A nanobody against ribosomal protein uS9c

We began with a nanobody of 113 residues, modelled against one face of small ribosomal subunit protein uS9c from Bryopsidineae. It sat across a short strand, a loop and a helix of the target.

The target sequence: MLSKIGRRKTAIANVLIYEGNGEIVINDLDLETYMQYNPFCIHLINKPFSILGLEGKYRTIIKVSGGGLVGQAEASLLAVARVLEKLNPSYRLILKNKGYLTQNAREKERRKYGLKKARKAPQFSKR

The starting nanobody: QVQLQESGGGLVQAGGSLRLSCAASGNPEDTRSIGWYRQAPGKEREFVAAIASSGYTIYADSVKGRFTISRDNAKNTVYLQMNSLKPEDTAVYYCASRGRKYWGQGTQVTVSS

Backbone model:
């Protein structure tokens, strides 16, 4: 039972994964219902499992807040990938090559004493 | 293994209200989230609202502010209170569980002008 956090713009996803039947639950709703049948968002969250051949093997619990549906799906994708990498380090190369272990935001906008360069510029209505 | 039974449909004039019920039975894991969908003649089935056993709710934009979904976990029954009904709300309303894996038979709602 492993958990990780993913962030995308103002969206935050906390993901917990353990052995199960492949069900994905977001904020206590099934994936498709939560994402209002948006095929892009549903596909994003399923992709790490499908490229690793893990359909049906895990139960995934996701808690999301902030941002819009697309941002929440991207934050969830990142968090899922991080949990899967920790679960089995051999998945890392595949997940990294697909870009699932990195945020799309280029610059780390974190304020960290001594390292600096944390900046949280609001992004309007975007992706 | 899951059974869903809708009730409460009928004919109502525009501006009126109806309350639909969806009685669910079966494995609790399969009825954790229950949603309402509707299908007008000649159109695809579309999402209306959903509620989790925790009480978390979501609504389609077209019904926000007019429809309210609620749940009685003791009876495993989900309700859809439909206010300010419009002719465009005319459809067969279905309840479904577990990502649309299980469906009821539907109840007709007709809104006349």
């Amino acid at each position: 039972m492993l958990s990780k956090i993913g962030r995308r713009k103002t969206a935050i996803a906390n993901v917990l994964i353990y052995e199960g039947n492949g069900e994905i639950v977001i904020n206590d709703l099934d994936l498709e219902t939560y994402m209002q049948y948006n095929p892009f968002c549903i596909h994003l969250i399923n992709k790490p499992f499908s490229i690793l051949g893990l359909e049906g093997k895990y139960r995934t619990i996701i808690k999301v807040s902030g941002g819009g549906l697309v941002g929440q799906a991207e934050a969830s994708l990142l968090a899922v990938a991080r949990v899967l990498e920790k679960l089995n380090p051999s998945y890392r190369l595949i997940l990294k090559n697909k870009g699932y272990l990195t945020q799309n935001a280029r610059e780390k906008e974190r304020r960290k004493y001594g390292l600096k360069k944390a900046r949280k510029a609001p992004q309007f209505s975007k992706r | 293994q899951v059974q869903l039974q809708e009730s409460g449909g009928g004919l109502v004039q525009a501006g009126g209200s109806l309350r639909l019920s969806c009685a669910a039975s079966g494995n609790p894991e399969d009825t954790r989230s229950i949603g309402w969908y509707r299908q007008a003649p000649g159109k695809e089935r579309e999402f209306v609202a959903a509620i989790a056993s925790s009480g978390y709710t979501i609504y389609a934009d077209s019904v926000k502010g007019r429809f309210t979904i609620s749940r009685d976990n003791a009876k495993n029954t989900v309700y859809l209170q439909m206010n300010s009904l419009k002719p465009e709300d005319t459809a067969v309303y279905y309840c479904a569980s577990r990502g649309r894996k299980y469906w009821g038979q539907g109840t007709q709602v007709t809104v006349s002008s």

Numbering runs sequentially along each chain, without an antibody scheme. The nanobody's CDR2 lay over the target's N27, D28, L29 and Y34. From CDR1, R32 formed a salt bridge with the target's E23, while CDR3 reached the target's D30 and Y37. All the structures and effects on binding you will meet were computed, and none was measured.

The first candidate carried I51->R and Y56->L in CDR2. I51 had only grazed the target's L29, while Y56 lay against its N27, L29 and Y34. The pair was predicted to weaken binding. No reliable pose emerged, perhaps because the aromatic ring was missed or the new charge fitted poorly.

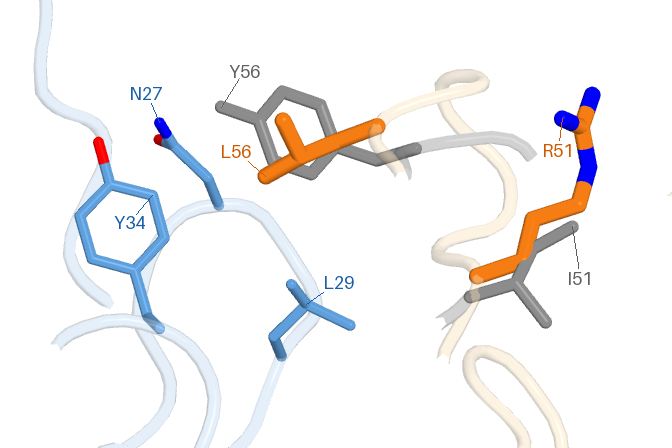
Y56->L and I51->R near target N27, L29 and Y34, with old side chains gray, new ones orange and target residues blue. These views use one predicted model apiece and draw its polar contacts as dashes; the text follows the consensus of the predictions, so the two can differ.

Next came G99->D in CDR3, where the glycine backbone had hydrogen-bonded to the target's D30. Predicted binding was essentially unchanged. The aspartate hardly met D30, a fellow acid, though the nanobody's R98 gained a salt bridge with the target's E23. We kept the starting design.

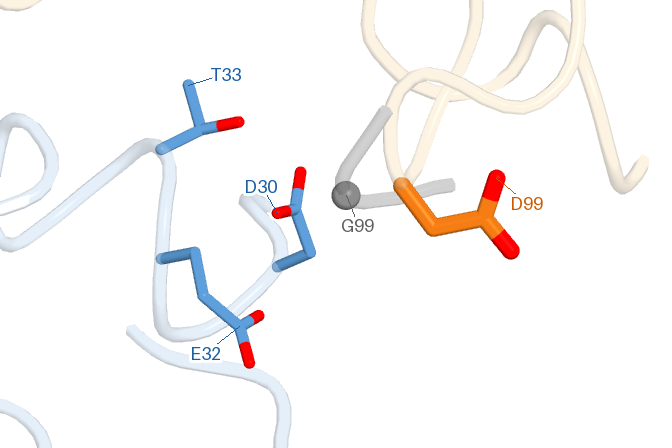
G99->D beside target D30, E32 and T33.

Another candidate combined A52->G, R98->P and G99->F. A52 had rested on the target's D28 and L29, R98 had brushed D30, and G99 had its backbone bond. Together they were predicted to strengthen binding, and this became the best design so far. F99 kept that bond and spread across the target's E23, I24, V25 and D30, while G52 and P98 made little contact. The nanobody's R100 also gained a salt bridge with D30. Burial of the ring was a plausible reason, but this candidate could not apportion the credit.

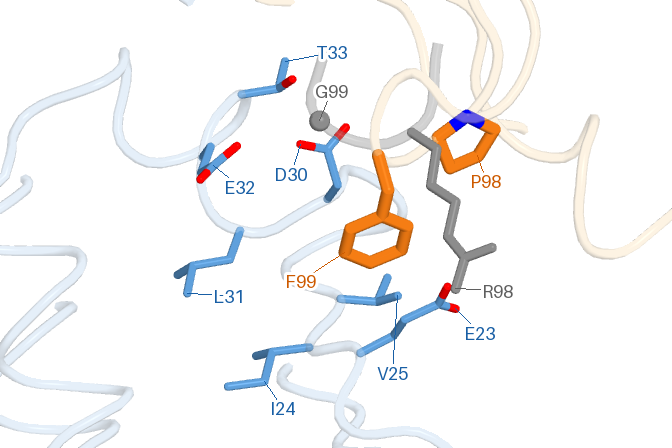
G99->F and R98->P along target E23 to V25 and D30 to T33.

On that design came S53->H and R100->M. S53 had scarcely reached the target's D28, whereas R100 made salt bridges with its D30 and E32 and hydrogen bonds with its T33 and Y37. The prediction was for much weaker binding, with no dependable pose. Methionine cannot replace arginine's charged, hydrogen-bonding tip, although the histidine may also have contributed.

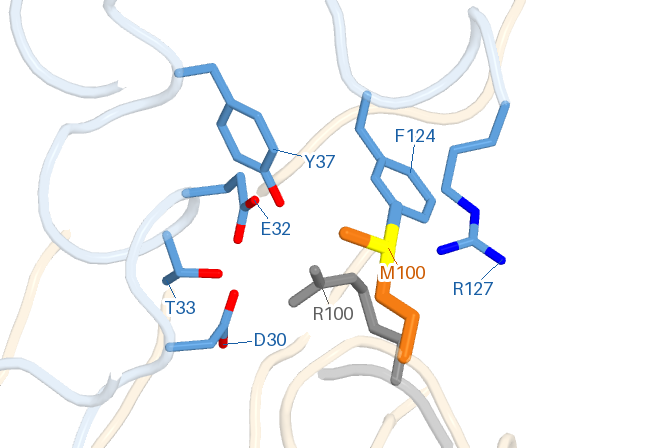
R100->M near target D30, E32, T33 and Y37.

Then P98->R restored the original residue where proline had only skimmed the target's D30. This was predicted to strengthen binding greatly, and it was carried forward. R98 now lay along the target's V25, L29 and D30 and hydrogen-bonded to the backbone of D28, despite the like charge of the target's R59 nearby. Notice that this residue had done little in the starting design, so its new surroundings probably mattered.

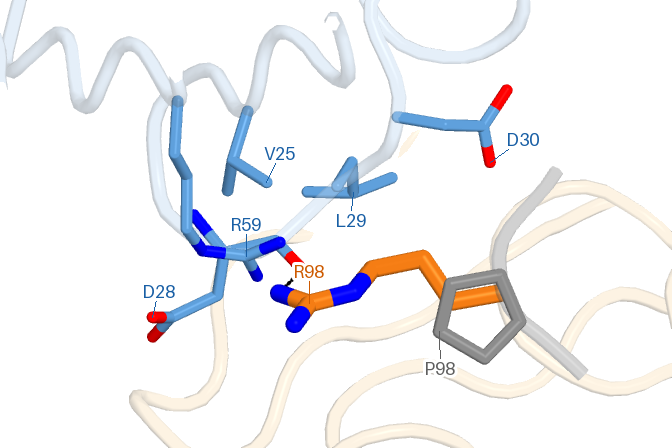
P98->R among target V25, D28, L29, D30 and R59.

The following candidate paired E29->M with G52->N. The nanobody's E29 had a salt bridge with the target's R59, and G52 was in faint contact with D28 and L29. Binding was predicted to weaken. N52 gained a hydrogen bond to the target's N27 backbone and leaned on L29, but M29 found no steady partner. The lost bridge may have outweighed those gains.

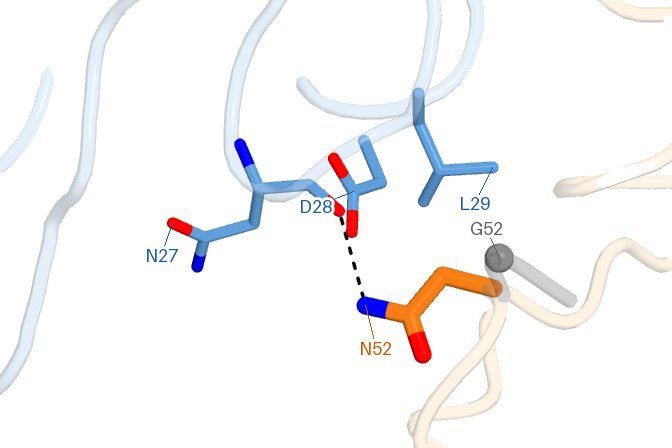
G52->N beside target N27, D28 and L29.

F99->N was tested alone, replacing the ring that covered the target's E23, I24, V25 and D30. It was predicted to weaken binding sharply, and the model could not place the nanobody with confidence. A small polar amide probably could not stand in for that broad hydrophobic surface.

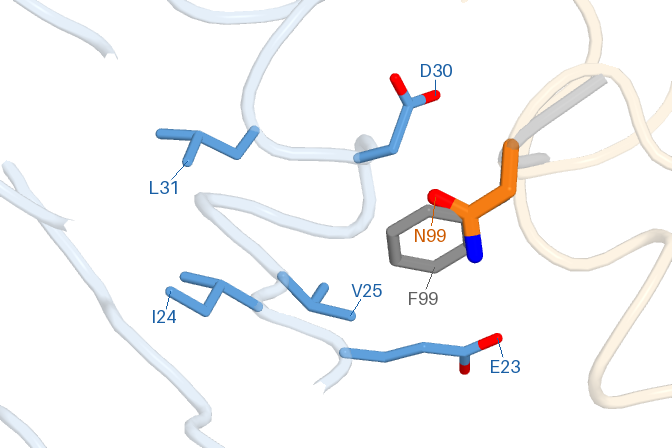
F99->N, laid onto the earlier design's pose, by target E23, I24, V25 and D30.

S53->H was also tried alone, at a point when the serine hydrogen-bonded to the target's D28. Predicted binding stayed about level, and the substitution was not kept. Histidine only brushed D28, so the bond seemed dispensable. That pointed to R100->M as the likelier cause of the earlier loss, though the background had changed since.

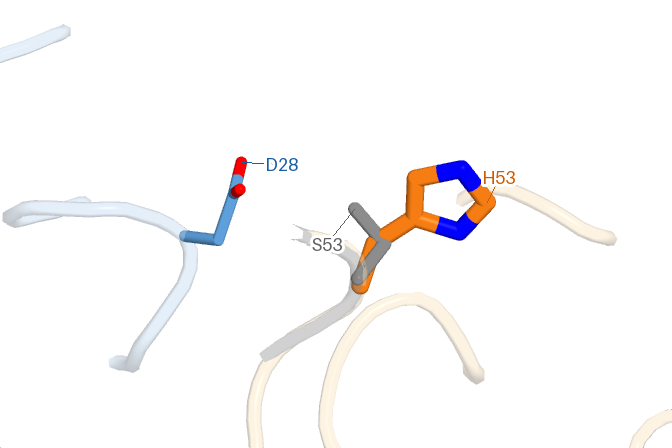
S53->H next to target D28.

We come to S33->G with K101->Y. S33 had hydrogen-bonded to the target's D28 backbone and rested on L29, and K101 had a salt bridge with its E23. These were predicted to weaken binding considerably. G33 kept only glancing contact, Y101 had nothing steady, and the nanobody's R98 came away from L29 and D30. Either substitution could have loosened the interface.

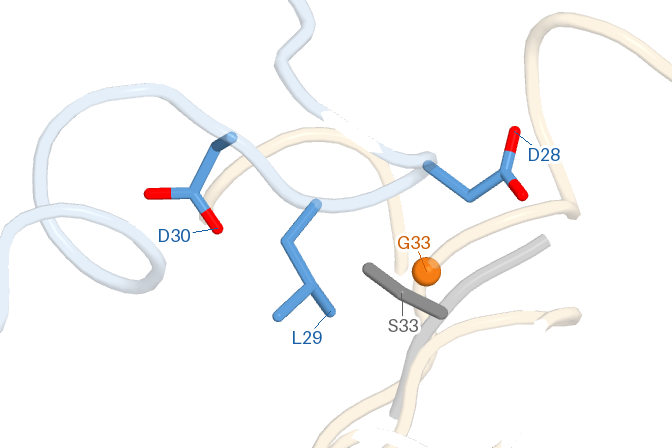
S33->G near target D28, L29 and D30.

A further candidate made G52->H, R98->S and F99->Q. The glycine had lightly touched the target's D28 and L29, while R98 and F99 covered its strand and D30. Much weaker binding was predicted, and no trustworthy pose was found. Shrinking R98 and making position 99 polar probably stripped away central packing, and histidine may have crowded the loop.

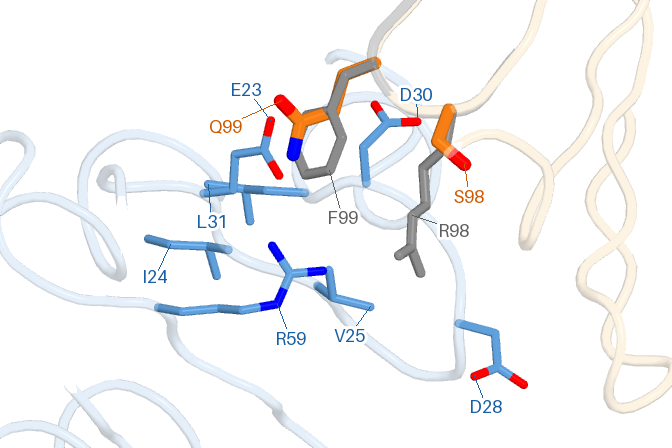
F99->Q and R98->S, laid onto the earlier design's pose, by target V25, D28, D30 and R59.

S33->A was then combined with F99->N, altering the serine at the target's D28 and L29 and the ring on its strand. The pair was predicted to weaken binding severely, again leaving the pose uncertain. Since F99->N had done as much alone, we learned little about the alanine.

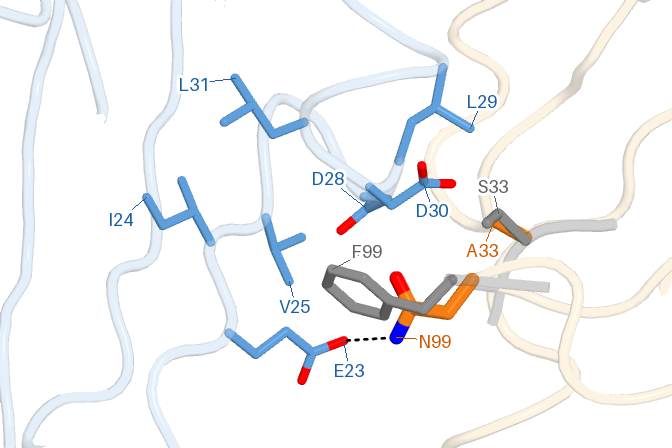
F99->N and S33->A near target E23 to V25 and D28 to D30.

Next were S53->D, at the hydrogen bond to the target's D28, and F99->R, at the contact with its strand and D30. The model predicted a large weakening of binding. D53 put a negative charge beside D28. R99 still met D30 and formed a salt bridge with the target's E32, but it left the strand, and the nanobody's E29 lost its bridge to R59. Repulsion and lost packing probably outweighed the new charge pair.

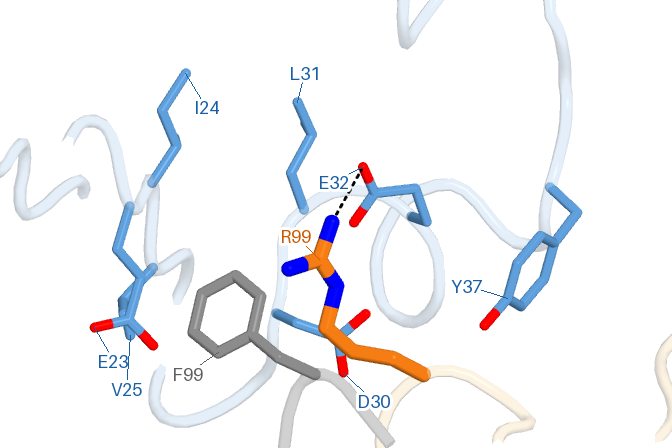
F99->R with target E23 to V25, D30 and E32.

Another candidate brought S54->Y, Y56->R and R100->K. S54 had grazed the target's N27 and D28, Y56 had engaged L29 and Y34, and R100 had bonded to D30, E32, T33 and Y37. Binding was predicted to weaken markedly. Y54 settled on D28, but R56 lost L29 and the hydrogen bond to Y34, and K100 kept only the E32 bridge. Lysine's smaller head probably could not sustain arginine's network, though its share of the loss was not isolated.

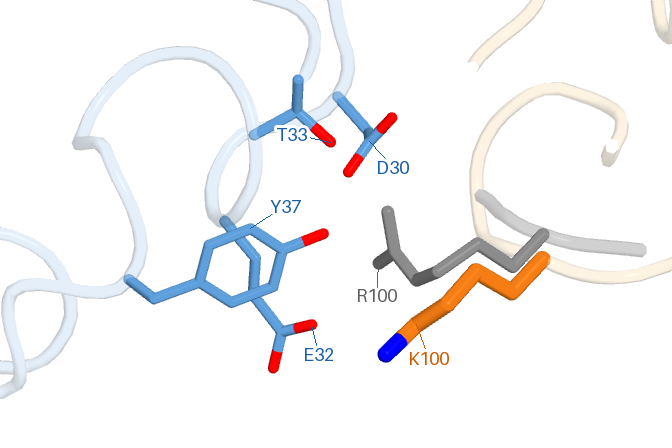
R100->K facing target D30, E32, T33 and Y37.

T31->I and I58->V followed. T31 had no steady contact with the target, and I58 rested on its Q36. This pair was predicted to strengthen binding and became the best design so far. I31 also lacked a steady contact, while V58 touched both L29 and Q36. The shorter side chain may have seated better, but an indirect effect of I31 could not be excluded.

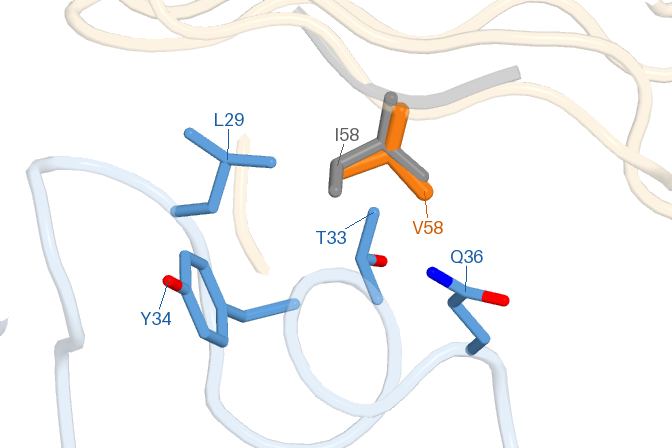
I58->V near target L29, T33, Y34 and Q36.

R32->K changed a CDR1 residue that now lay against the target's D28. Predicted binding showed no clear change, so arginine stayed. Lysine made only slight contact with D28, suggesting that this packing contributed little.

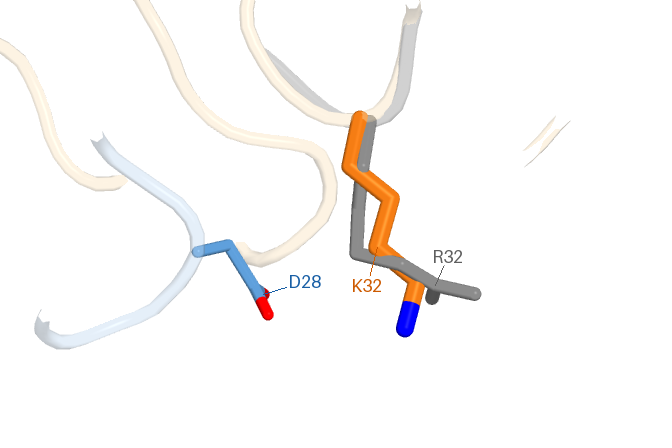
R32->K beside target D28.

V58->I and F99->G returned both positions to their starting residues, replacing the valine on the target's L29 and Q36 and the ring on its strand. They were predicted to weaken binding substantially. The pose shifted, with I58 on the target's L29, T33 and Y34. G99 kept only the backbone bond to D30, and R98 lost the target's V25. This fitted the idea that the ring helped seat its neighbour.

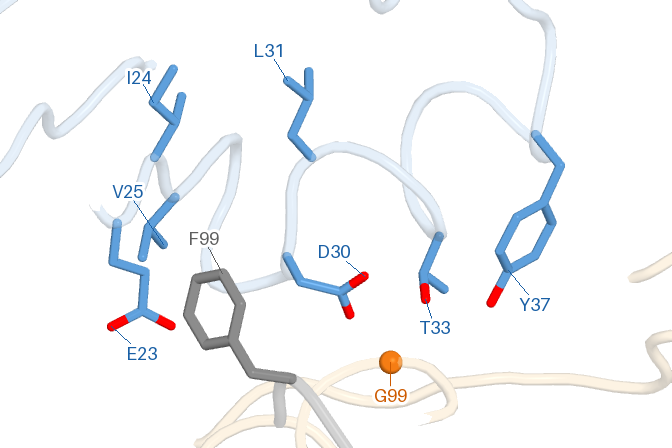
F99->G by target E23, I24, V25 and D30.

The best design overall was the one made by T31->I and I58->V, which also retained A52->G and G99->F. Its modelled interface was confident, and it was predicted to bind far more strongly than the start.

Its sequence: QVQLQESGGGLVQAGGSLRLSCAASGNPEDIRSIGWYRQAPGKEREFVAAIGSSGYTVYADSVKGRFTISRDNAKNTVYLQMNSLKPEDTAVYYCASRFRKYWGQGTQVTVSS

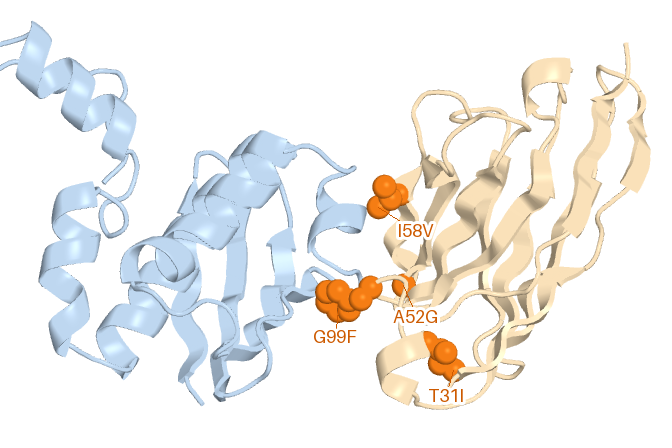
The final complex, with the target pale blue, the nanobody pale orange and side chains that differ from the start as orange spheres.

So what did this target want? The predictions favored an interface centred on CDR3. Phenylalanine at 99 covered the target's strand at I24 and V25, and arginine at 98 lay beside it and reached the D28 backbone. Those positions had the firmest evidence, from single substitutions. Arginine at 100 served the acidic D30 and E32 and the neighbouring T33 and Y37.

Around that core, on evidence from combined substitutions, the predictions favored the nanobody's K101 and E29 opposite the target's E23 and R59, serine at 33 by the D28 backbone, and Y56 and V58 around the target's L29. Positions 32 and 53 tolerated lysine and histidine, respectively. The predictions argued against glycine, polar or charged residues in place of F99, against proline at 98 and, less certainly, against replacing R100 or putting an acid beside the target's D28.